# Nanobody against a bacterial DUF6398 domain-containing protein: mutant by mutant

The surface of the target that the binder covers is largely greasy, with acidic residues at its edges and a stretch of exposed backbone. The target is a DUF6398 domain-containing protein from bacteria, and the binder is a nanobody (VHH). Structures and binding outcomes alike are computed, not measured: plausible, but only predictions.

Target sequence: MPKRSSSLQVPKEMQARFQEITHLTDTFSQQSLHEEYAQLCRELTATLCRKRPSPLARGKAPTWACGIIHALGMVNFLFDASQTPHIAASQIWEYFDLSSSTMQAKSKQIRDLLGMYPMDPDWSIPSMIDKNPLIWMLEVNGLIIDVRQAPREIQEAAFRQGLIPYIPDPDQ

Starting binder sequence: DVQLVESGGGLVQPGGSLRLSCAASESTIRIVSVAWYRQGPGEQRELVAVITRDGSTQYADSVKGRFTISRDNAKNMVYLLMSNLRPEDTAVYYCNRPGGKPWGQGTQVTVSS

Numbering runs sequentially along each chain and does not follow an antibody scheme.

In the starting model, the binder's CDR1 lies along target residues M137 to V140. Binder I29 and V32 make hydrophobic contacts there, while R30 forms a salt bridge with target E139. R53 in CDR2 reaches the same glutamate. In CDR3, R97 hydrogen-bonds to the backbone of target G162, P98 touches M119 and L134, and K101 bridges the acidic pair D120 and D122. Framework residues Y37, L47 and W103 add contacts around target F77, Y117 and P118. This design is the first reference; each mutant below is compared with the reference of its moment.

## 1. T52A + R97L

In terms of binding the target, T52A + R97L presumably makes the binder inferior to the reference. In CDR3, R97 hydrogen-bonds through its side chain to the backbone of target G162 and lies against G162, L163 and I164. L97 keeps only the contact with L163. In CDR2, residue 52 makes slight contact with target L134 before and after the substitution. A likely reason for the drop is that leucine cannot replace arginine's hydrogen bond, though T52A is not tested separately. The reference stays as it is.

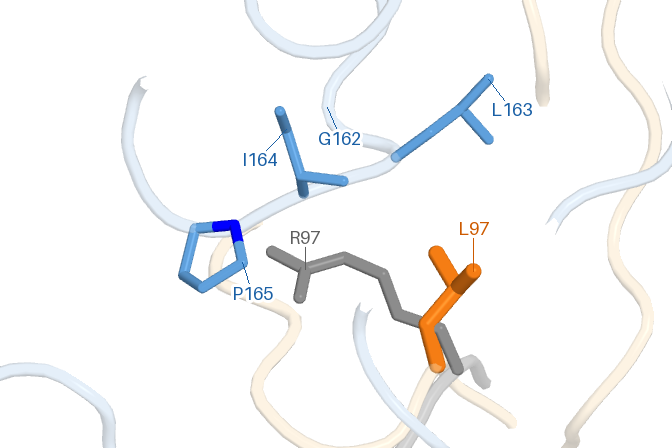
Close-up of R97L, with the old side chain in gray, the new one in orange and target residues G162, L163, I164 and P165 in blue. Dashes in these pictures mark polar contacts in a single prediction; the description keeps to bonds found in a majority of the models.

## 2. R30Y + S33R

The binder bearing R30Y + S33R is predicted to stick to the target far worse than the reference. Both positions are in CDR1. R30 pairs with target E139 through a salt bridge and a backbone hydrogen bond, and S33 sits against L134. The model finds no reliable placement for the mutant, so its new contacts cannot be read. Tyrosine lacks the positive charge that faces E139, which probably hurts, but S33R may contribute too. The reference is unchanged.

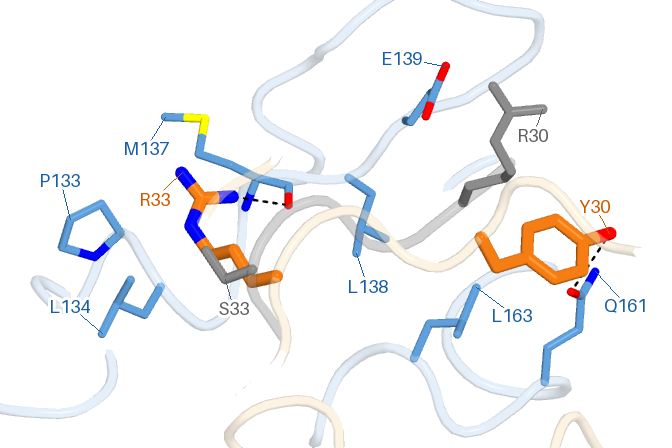
Close-up of R30Y + S33R, with target residues P133, L134, M137, L138, E139, Q161 and L163.

## 3. R30Y + G100K

The predicted affinity conferred by R30Y + G100K trails that of the reference by a wide margin. R30 again gives up its salt bridge with target E139. In CDR3, G100 starts with a hydrogen bond from its own backbone to target Y117, and the substitution adds a long, charged side chain there. Once more the binder has no dependable modelled position. Loss of the charge at residue 30 is a plausible cause, but the pair does not separate it from G100K. The reference carries on as before.

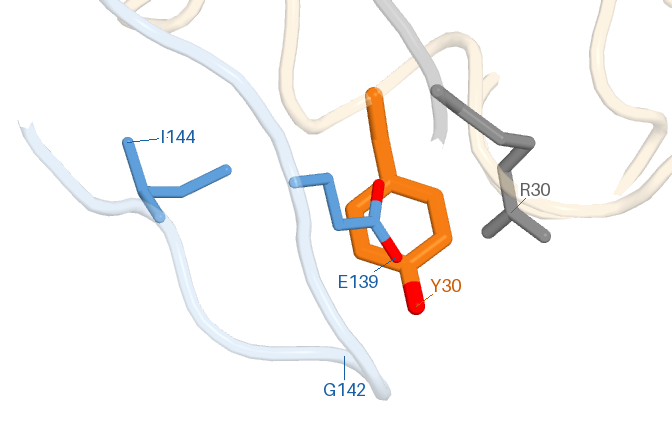
Close-up of R30Y laid onto the earlier design's pose, with target residues E139, G142 and I144.

## 4. R53L + G99Y

In terms of binding the target, R53L + G99Y presumably makes the binder superior to the reference. In CDR3, G99 offers only a backbone hydrogen bond to target Y117. Y99 instead reaches M119, P121, S124, I129, I135 and P165. In CDR2, L53 gives up R53's salt bridge with E139 but keeps its contact with I144. The large aromatic side chain at 99 probably helps by covering much more hydrophobic surface, although the pair leaves the share of R53L open. Both substitutions enter the reference.

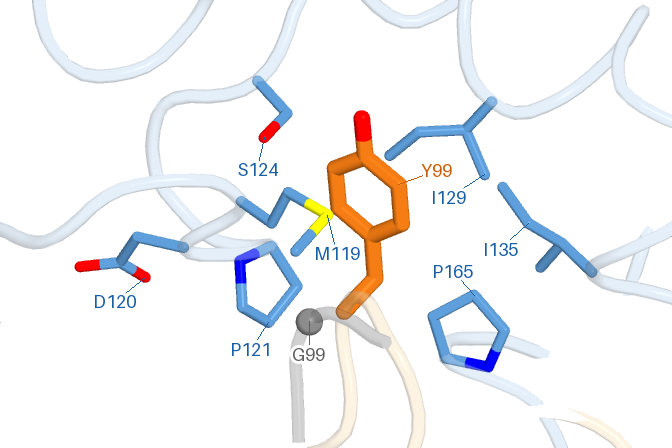
Close-up of G99Y, with target residues M119, D120, P121, S124, I129, I135 and P165.

## 5. I29W + R30K

The binder bearing I29W + R30K is predicted to stick to the target better than the reference. In CDR1, I29 now touches only target L163. W29 spreads over L138, V140, A158 and L163, and hydrogen-bonds with Q161. Next to it, K30 loses the salt bridge that R30 makes with E139, yet stays against that residue and gains a backbone-to-backbone hydrogen bond with it. Tryptophan's larger surface is a likely source of the gain, but R30K is not isolated. Both substitutions are carried forward.

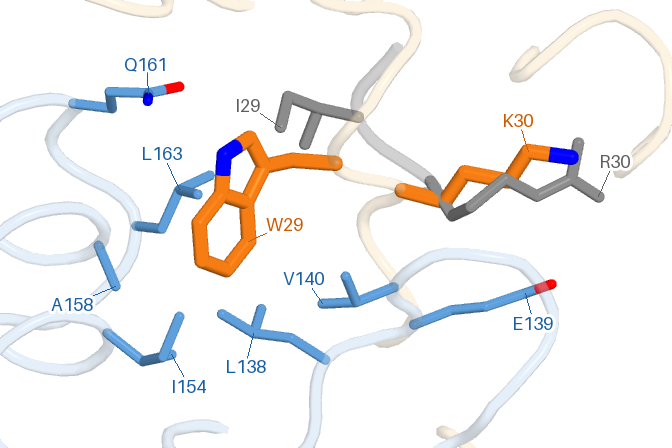
Close-up of I29W + R30K, with target residues L138, E139, V140, I154, A158, Q161 and L163.

## 6. R97K + Y99N

The predicted affinity conferred by R97K + Y99N trails that of the reference by a wide margin. In CDR3, K97 still touches target L163, but its side chain hydrogen-bonds to the backbone of L163 instead of G162. N99 retains contacts with P121, I129 and I135, and forms hydrogen bonds with S124 and the backbone of M119. These polar contacts evidently do not rescue the mutant. A smaller, more polar side chain probably suits the greasy surroundings of residue 99 less well, though R97K may add to the loss. The reference is kept.

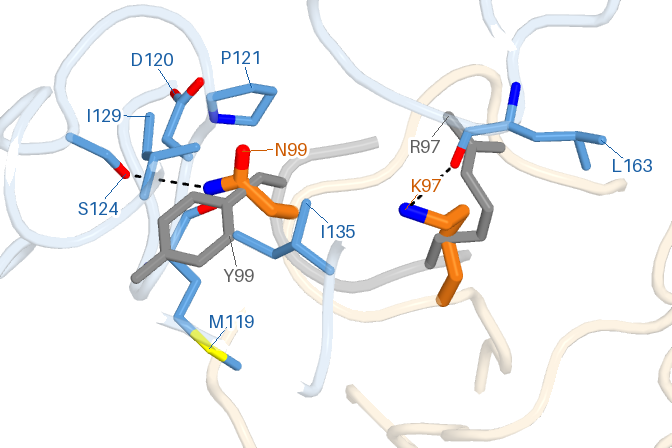
Close-up of R97K + Y99N, with target residues M119, D120, P121, S124, I129, I135 and L163.

## 7. S33I

In terms of binding the target, S33I presumably makes the binder on par with the reference. Residue 33, in CDR1, rests against target L134 as serine and still does as isoleucine. Elsewhere, Y99 gains a backbone-to-backbone hydrogen bond with M119, while T52 loses its contact with L134. The extra hydrophobic bulk brings no new target partner at this position, which may be why little changes. The reference keeps S33.

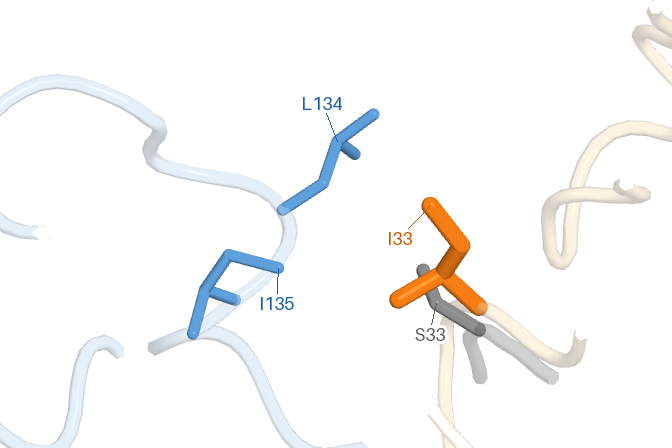
Close-up of S33I, with target residues L134 and I135.

## 8. Y99V

The binder bearing Y99V is predicted to stick to the target far worse than the reference. This CDR3 substitution stands alone, so the predicted loss belongs to it. Y99 touches target M119, P121, S124, I129 and I135; with V99 the model no longer settles on a placement. Valine is hydrophobic but much smaller and has no ring, so it probably cannot cover the same surface. Y99 remains in the reference.

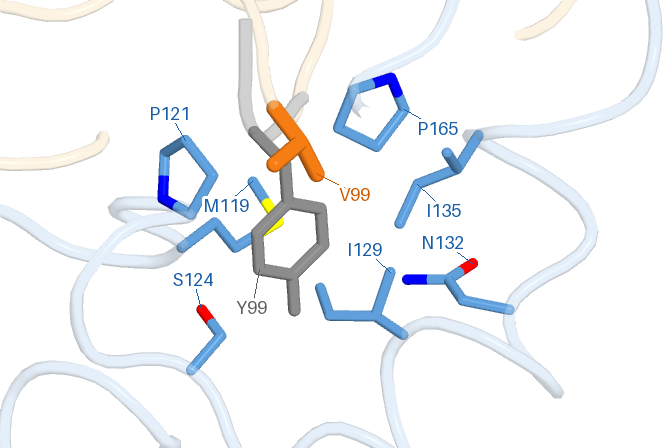
Close-up of Y99V, with target residues M119, P121, S124, I129, N132, I135 and P165.

## 9. V50G + G100D

The predicted affinity conferred by V50G + G100D trails that of the reference. In CDR2, V50 has only a slight contact with target M119, and G50 has no steady one. In CDR3, residue 100 grazes Y117 and P121 as glycine, and also G162 as aspartate. Y99 loses its contact with P121 but gains a backbone-to-backbone hydrogen bond with M119. D100 brings a negative charge near a loop that already holds D120 and D122, a possible reason for the drop; V50G could also matter. Neither substitution is kept.

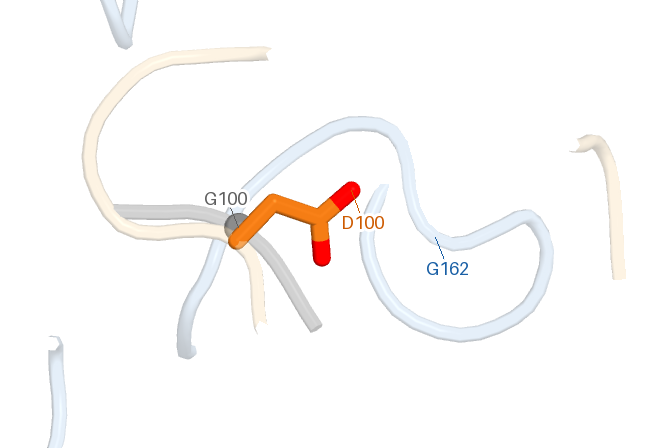
Close-up of G100D, with target residue G162.

## 10. S33Q

In terms of binding the target, S33Q presumably makes the binder on par with the reference. The longer, still polar Q33 stays against target L134 in CDR1, just as S33 does. Around it, L53 gains a contact with E139, and Y99 gains a backbone-to-backbone hydrogen bond with M119. These additions do not translate into a predicted gain, and the contacts do not show why. The reference again keeps S33.

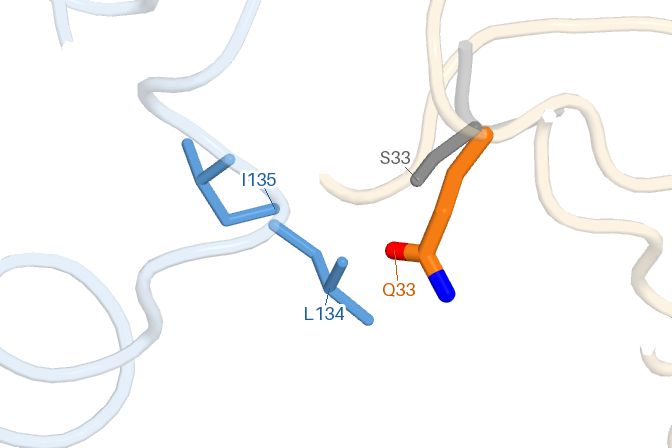
Close-up of S33Q, with target residues L134 and I135.

## 11. V32F + Y99L

The binder bearing V32F + Y99L is predicted to stick to the target far worse than the reference. In CDR1, V32 touches target M137 and L138, whereas F32 turns to L163. In CDR3, L99 keeps M119, P121, I129 and I135, adds P165 and loses S124. Framework residue L47 also loses M119. Leucine retains most of the greasy contacts at 99, so the missing aromatic ring may matter, but V32F shares the responsibility. The reference does not change.

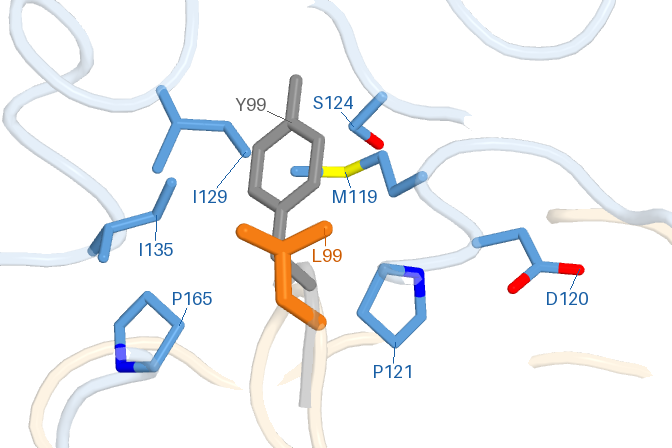
Close-up of Y99L, with target residues M119, D120, P121, S124, I129, I135 and P165.

## 12. W29I + Y99G

The predicted affinity conferred by W29I + Y99G trails that of the reference by a wide margin. In CDR1, I29 still touches target L138, V140 and L163, but swaps A158 for A157 and loses the hydrogen bond with Q161. In CDR3, G99 keeps just a backbone hydrogen bond to Y117. Several hydrogen bonds appear elsewhere, including one between the backbones of T28 and N141, without offsetting the loss. Removing two large aromatic side chains probably exposes too much greasy surface; the pair cannot say which costs more. W29 and Y99 stay.

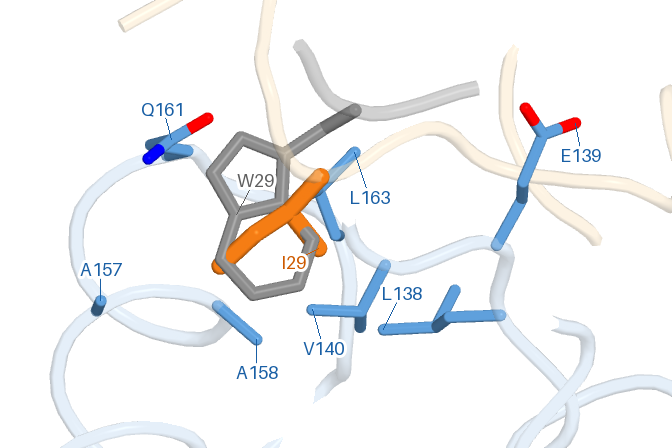
Close-up of W29I, with target residues L138, E139, V140, A157, A158, Q161 and L163.

## 13. T28I + L53I

In terms of binding the target, T28I + L53I presumably makes the binder on par with the reference. In CDR1, residue 28 lies at the fringe of target E139, V140 and N141 with either side chain. In CDR2, I53 touches I144 just as L53 does. Leucine and isoleucine are similar in size and greasiness, which fits the flat result. The reference retains T28 and L53.

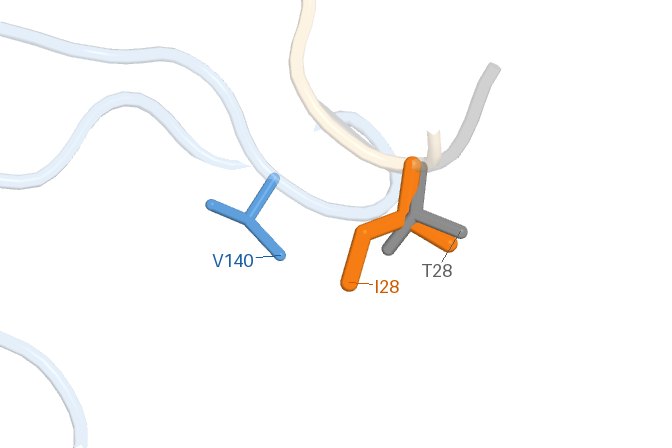
Close-up of T28I, with target residue V140.

## 14. T28L + Y99H

The binder bearing T28L + Y99H is predicted to stick to the target far worse than the reference. T28 contributes little contact in CDR1, while Y99 covers target M119, P121, S124, I129 and I135 in CDR3. The model gives the mutant no trustworthy placement. Histidine is aromatic but smaller and more polar than tyrosine, a likely handicap here, though T28L is not excluded as a cause. The reference stands.

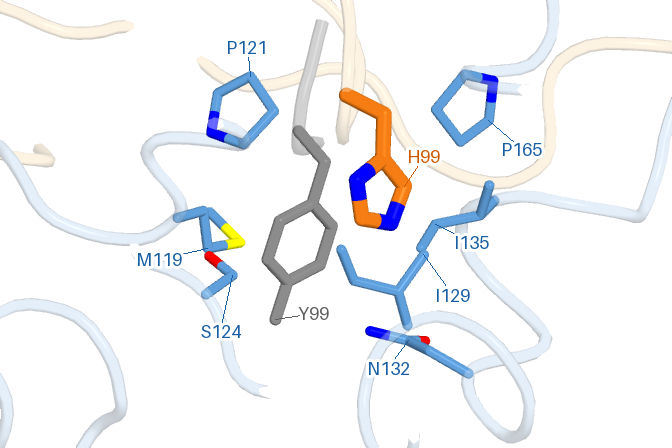
Close-up of Y99H laid onto the earlier design's pose, with target residues M119, P121, S124, I129, N132, I135 and P165.

## 15. P98L

The predicted affinity conferred by P98L exceeds that of the reference. In CDR3, P98 touches target M119; L98 keeps that contact and adds L134. As the only substitution, it accounts for the predicted gain. Leucine's longer hydrophobic side chain probably suits these two greasy neighbors better. L98 joins the reference.

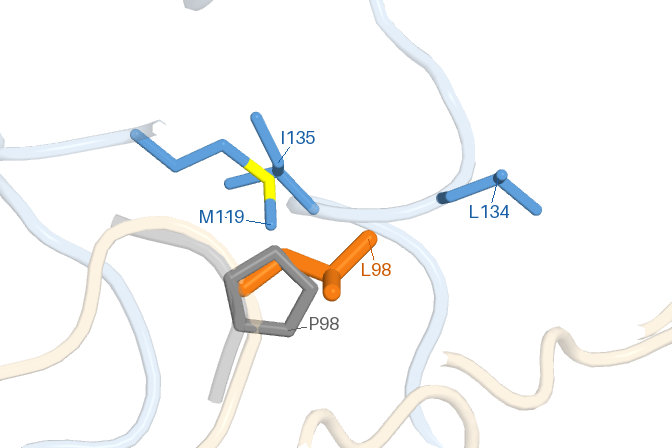
Close-up of P98L, with target residues M119, L134 and I135.

## 16. K30Y + Y99M

In terms of binding the target, K30Y + Y99M presumably makes the binder far inferior to the reference. In CDR1, K30 lies against target E139 and shares a backbone-to-backbone hydrogen bond with it. In CDR3, Y99 touches M119, S124, I129 and I135. The mutant has no reliable modelled placement. It loses both a positive charge near E139 and an aromatic ring at 99; either could be responsible. The reference is retained.

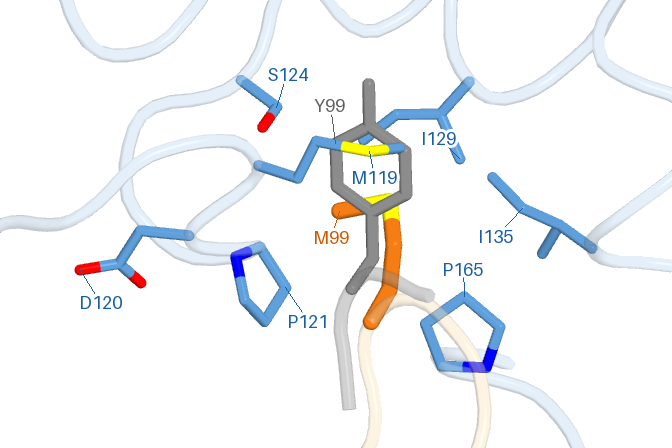
Close-up of Y99M, with target residues M119, D120, P121, S124, I129, I135 and P165.

## 17. K30R + S33A

The binder bearing K30R + S33A is predicted to stick to the target far worse than the reference. In CDR1, R30 keeps the backbone hydrogen bond with target E139 and regains a salt bridge, while A33 sits against L134. The framework fares less well: Y37 loses Y117 and its side-chain hydrogen bond to the backbone of P118, and L47 loses P118. Those losses may accompany the drop, but the contacts do not explain why these substitutions cause them. The reference keeps K30 and S33.

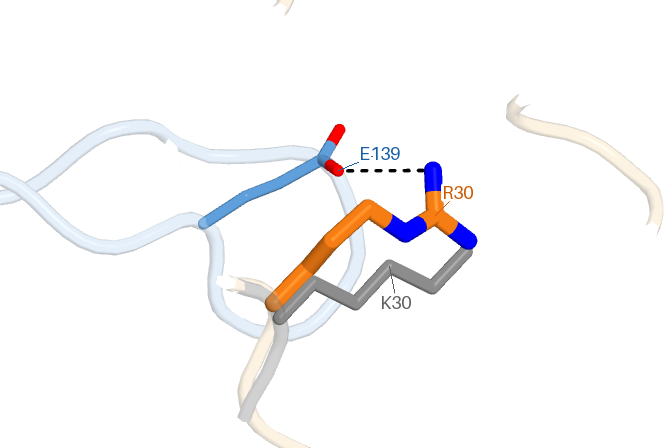
Close-up of K30R, with target residue E139.

## The best design

The best design is the reference from P98L. It differs from the start by I29W, R30K, R53L, P98L and G99Y, and is predicted to bind far better than the start.

Best binder sequence: DVQLVESGGGLVQPGGSLRLSCAASESTWKIVSVAWYRQGPGEQRELVAVITLDGSTQYADSVKGRFTISRDNAKNMVYLLMSNLRPEDTAVYYCNRLYGKPWGQGTQVTVSS

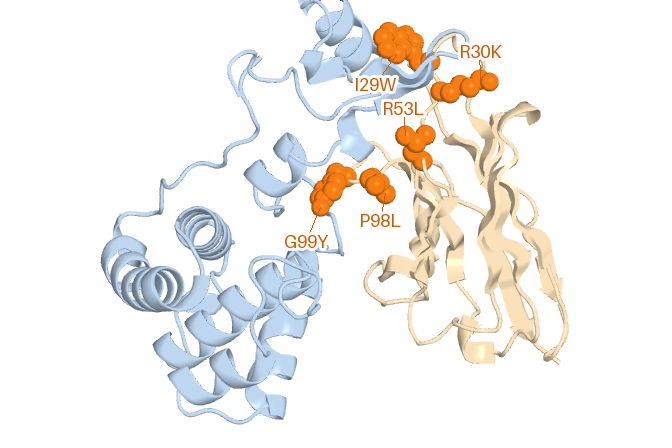
The whole complex, with the target in pale blue, the binder in pale orange and the side chains that differ from the start as orange spheres.

## What this target wants from a binder

The predictions favor a large aromatic side chain at 99, specifically tyrosine, against target M119, S124, I129 and I135. Valine alone is far worse; asparagine, leucine, glycine, histidine and methionine also fail, each alongside another substitution. Greasiness or aromaticity alone therefore does not seem enough.

Leucine at 98 is the clearest single gain, bridging M119 and L134. Tryptophan at 29 looks favorable over L138, V140, A158 and L163, although its arrival is paired with R30K. At 30, a positive charge near E139 seems sensible and tyrosine is best avoided, but regaining the arginine salt bridge does not guarantee better predicted binding. Arginine at 97 is worth keeping for its hydrogen bond to the G162 backbone; leucine and lysine both appear in weaker mutants, never alone.

A medium hydrophobic residue at 53 suits I144, with leucine and isoleucine apparently interchangeable. Position 33 tolerates serine, isoleucine or glutamine; arginine and alanine appear only in poor pairs. At 100, glycine is the cautious choice, since lysine and aspartate both come with losses. K101 faces acidic D122, and Y37, L47 and W103 support the Y117 and P118 region; these are untested, but their contacts argue for leaving them alone.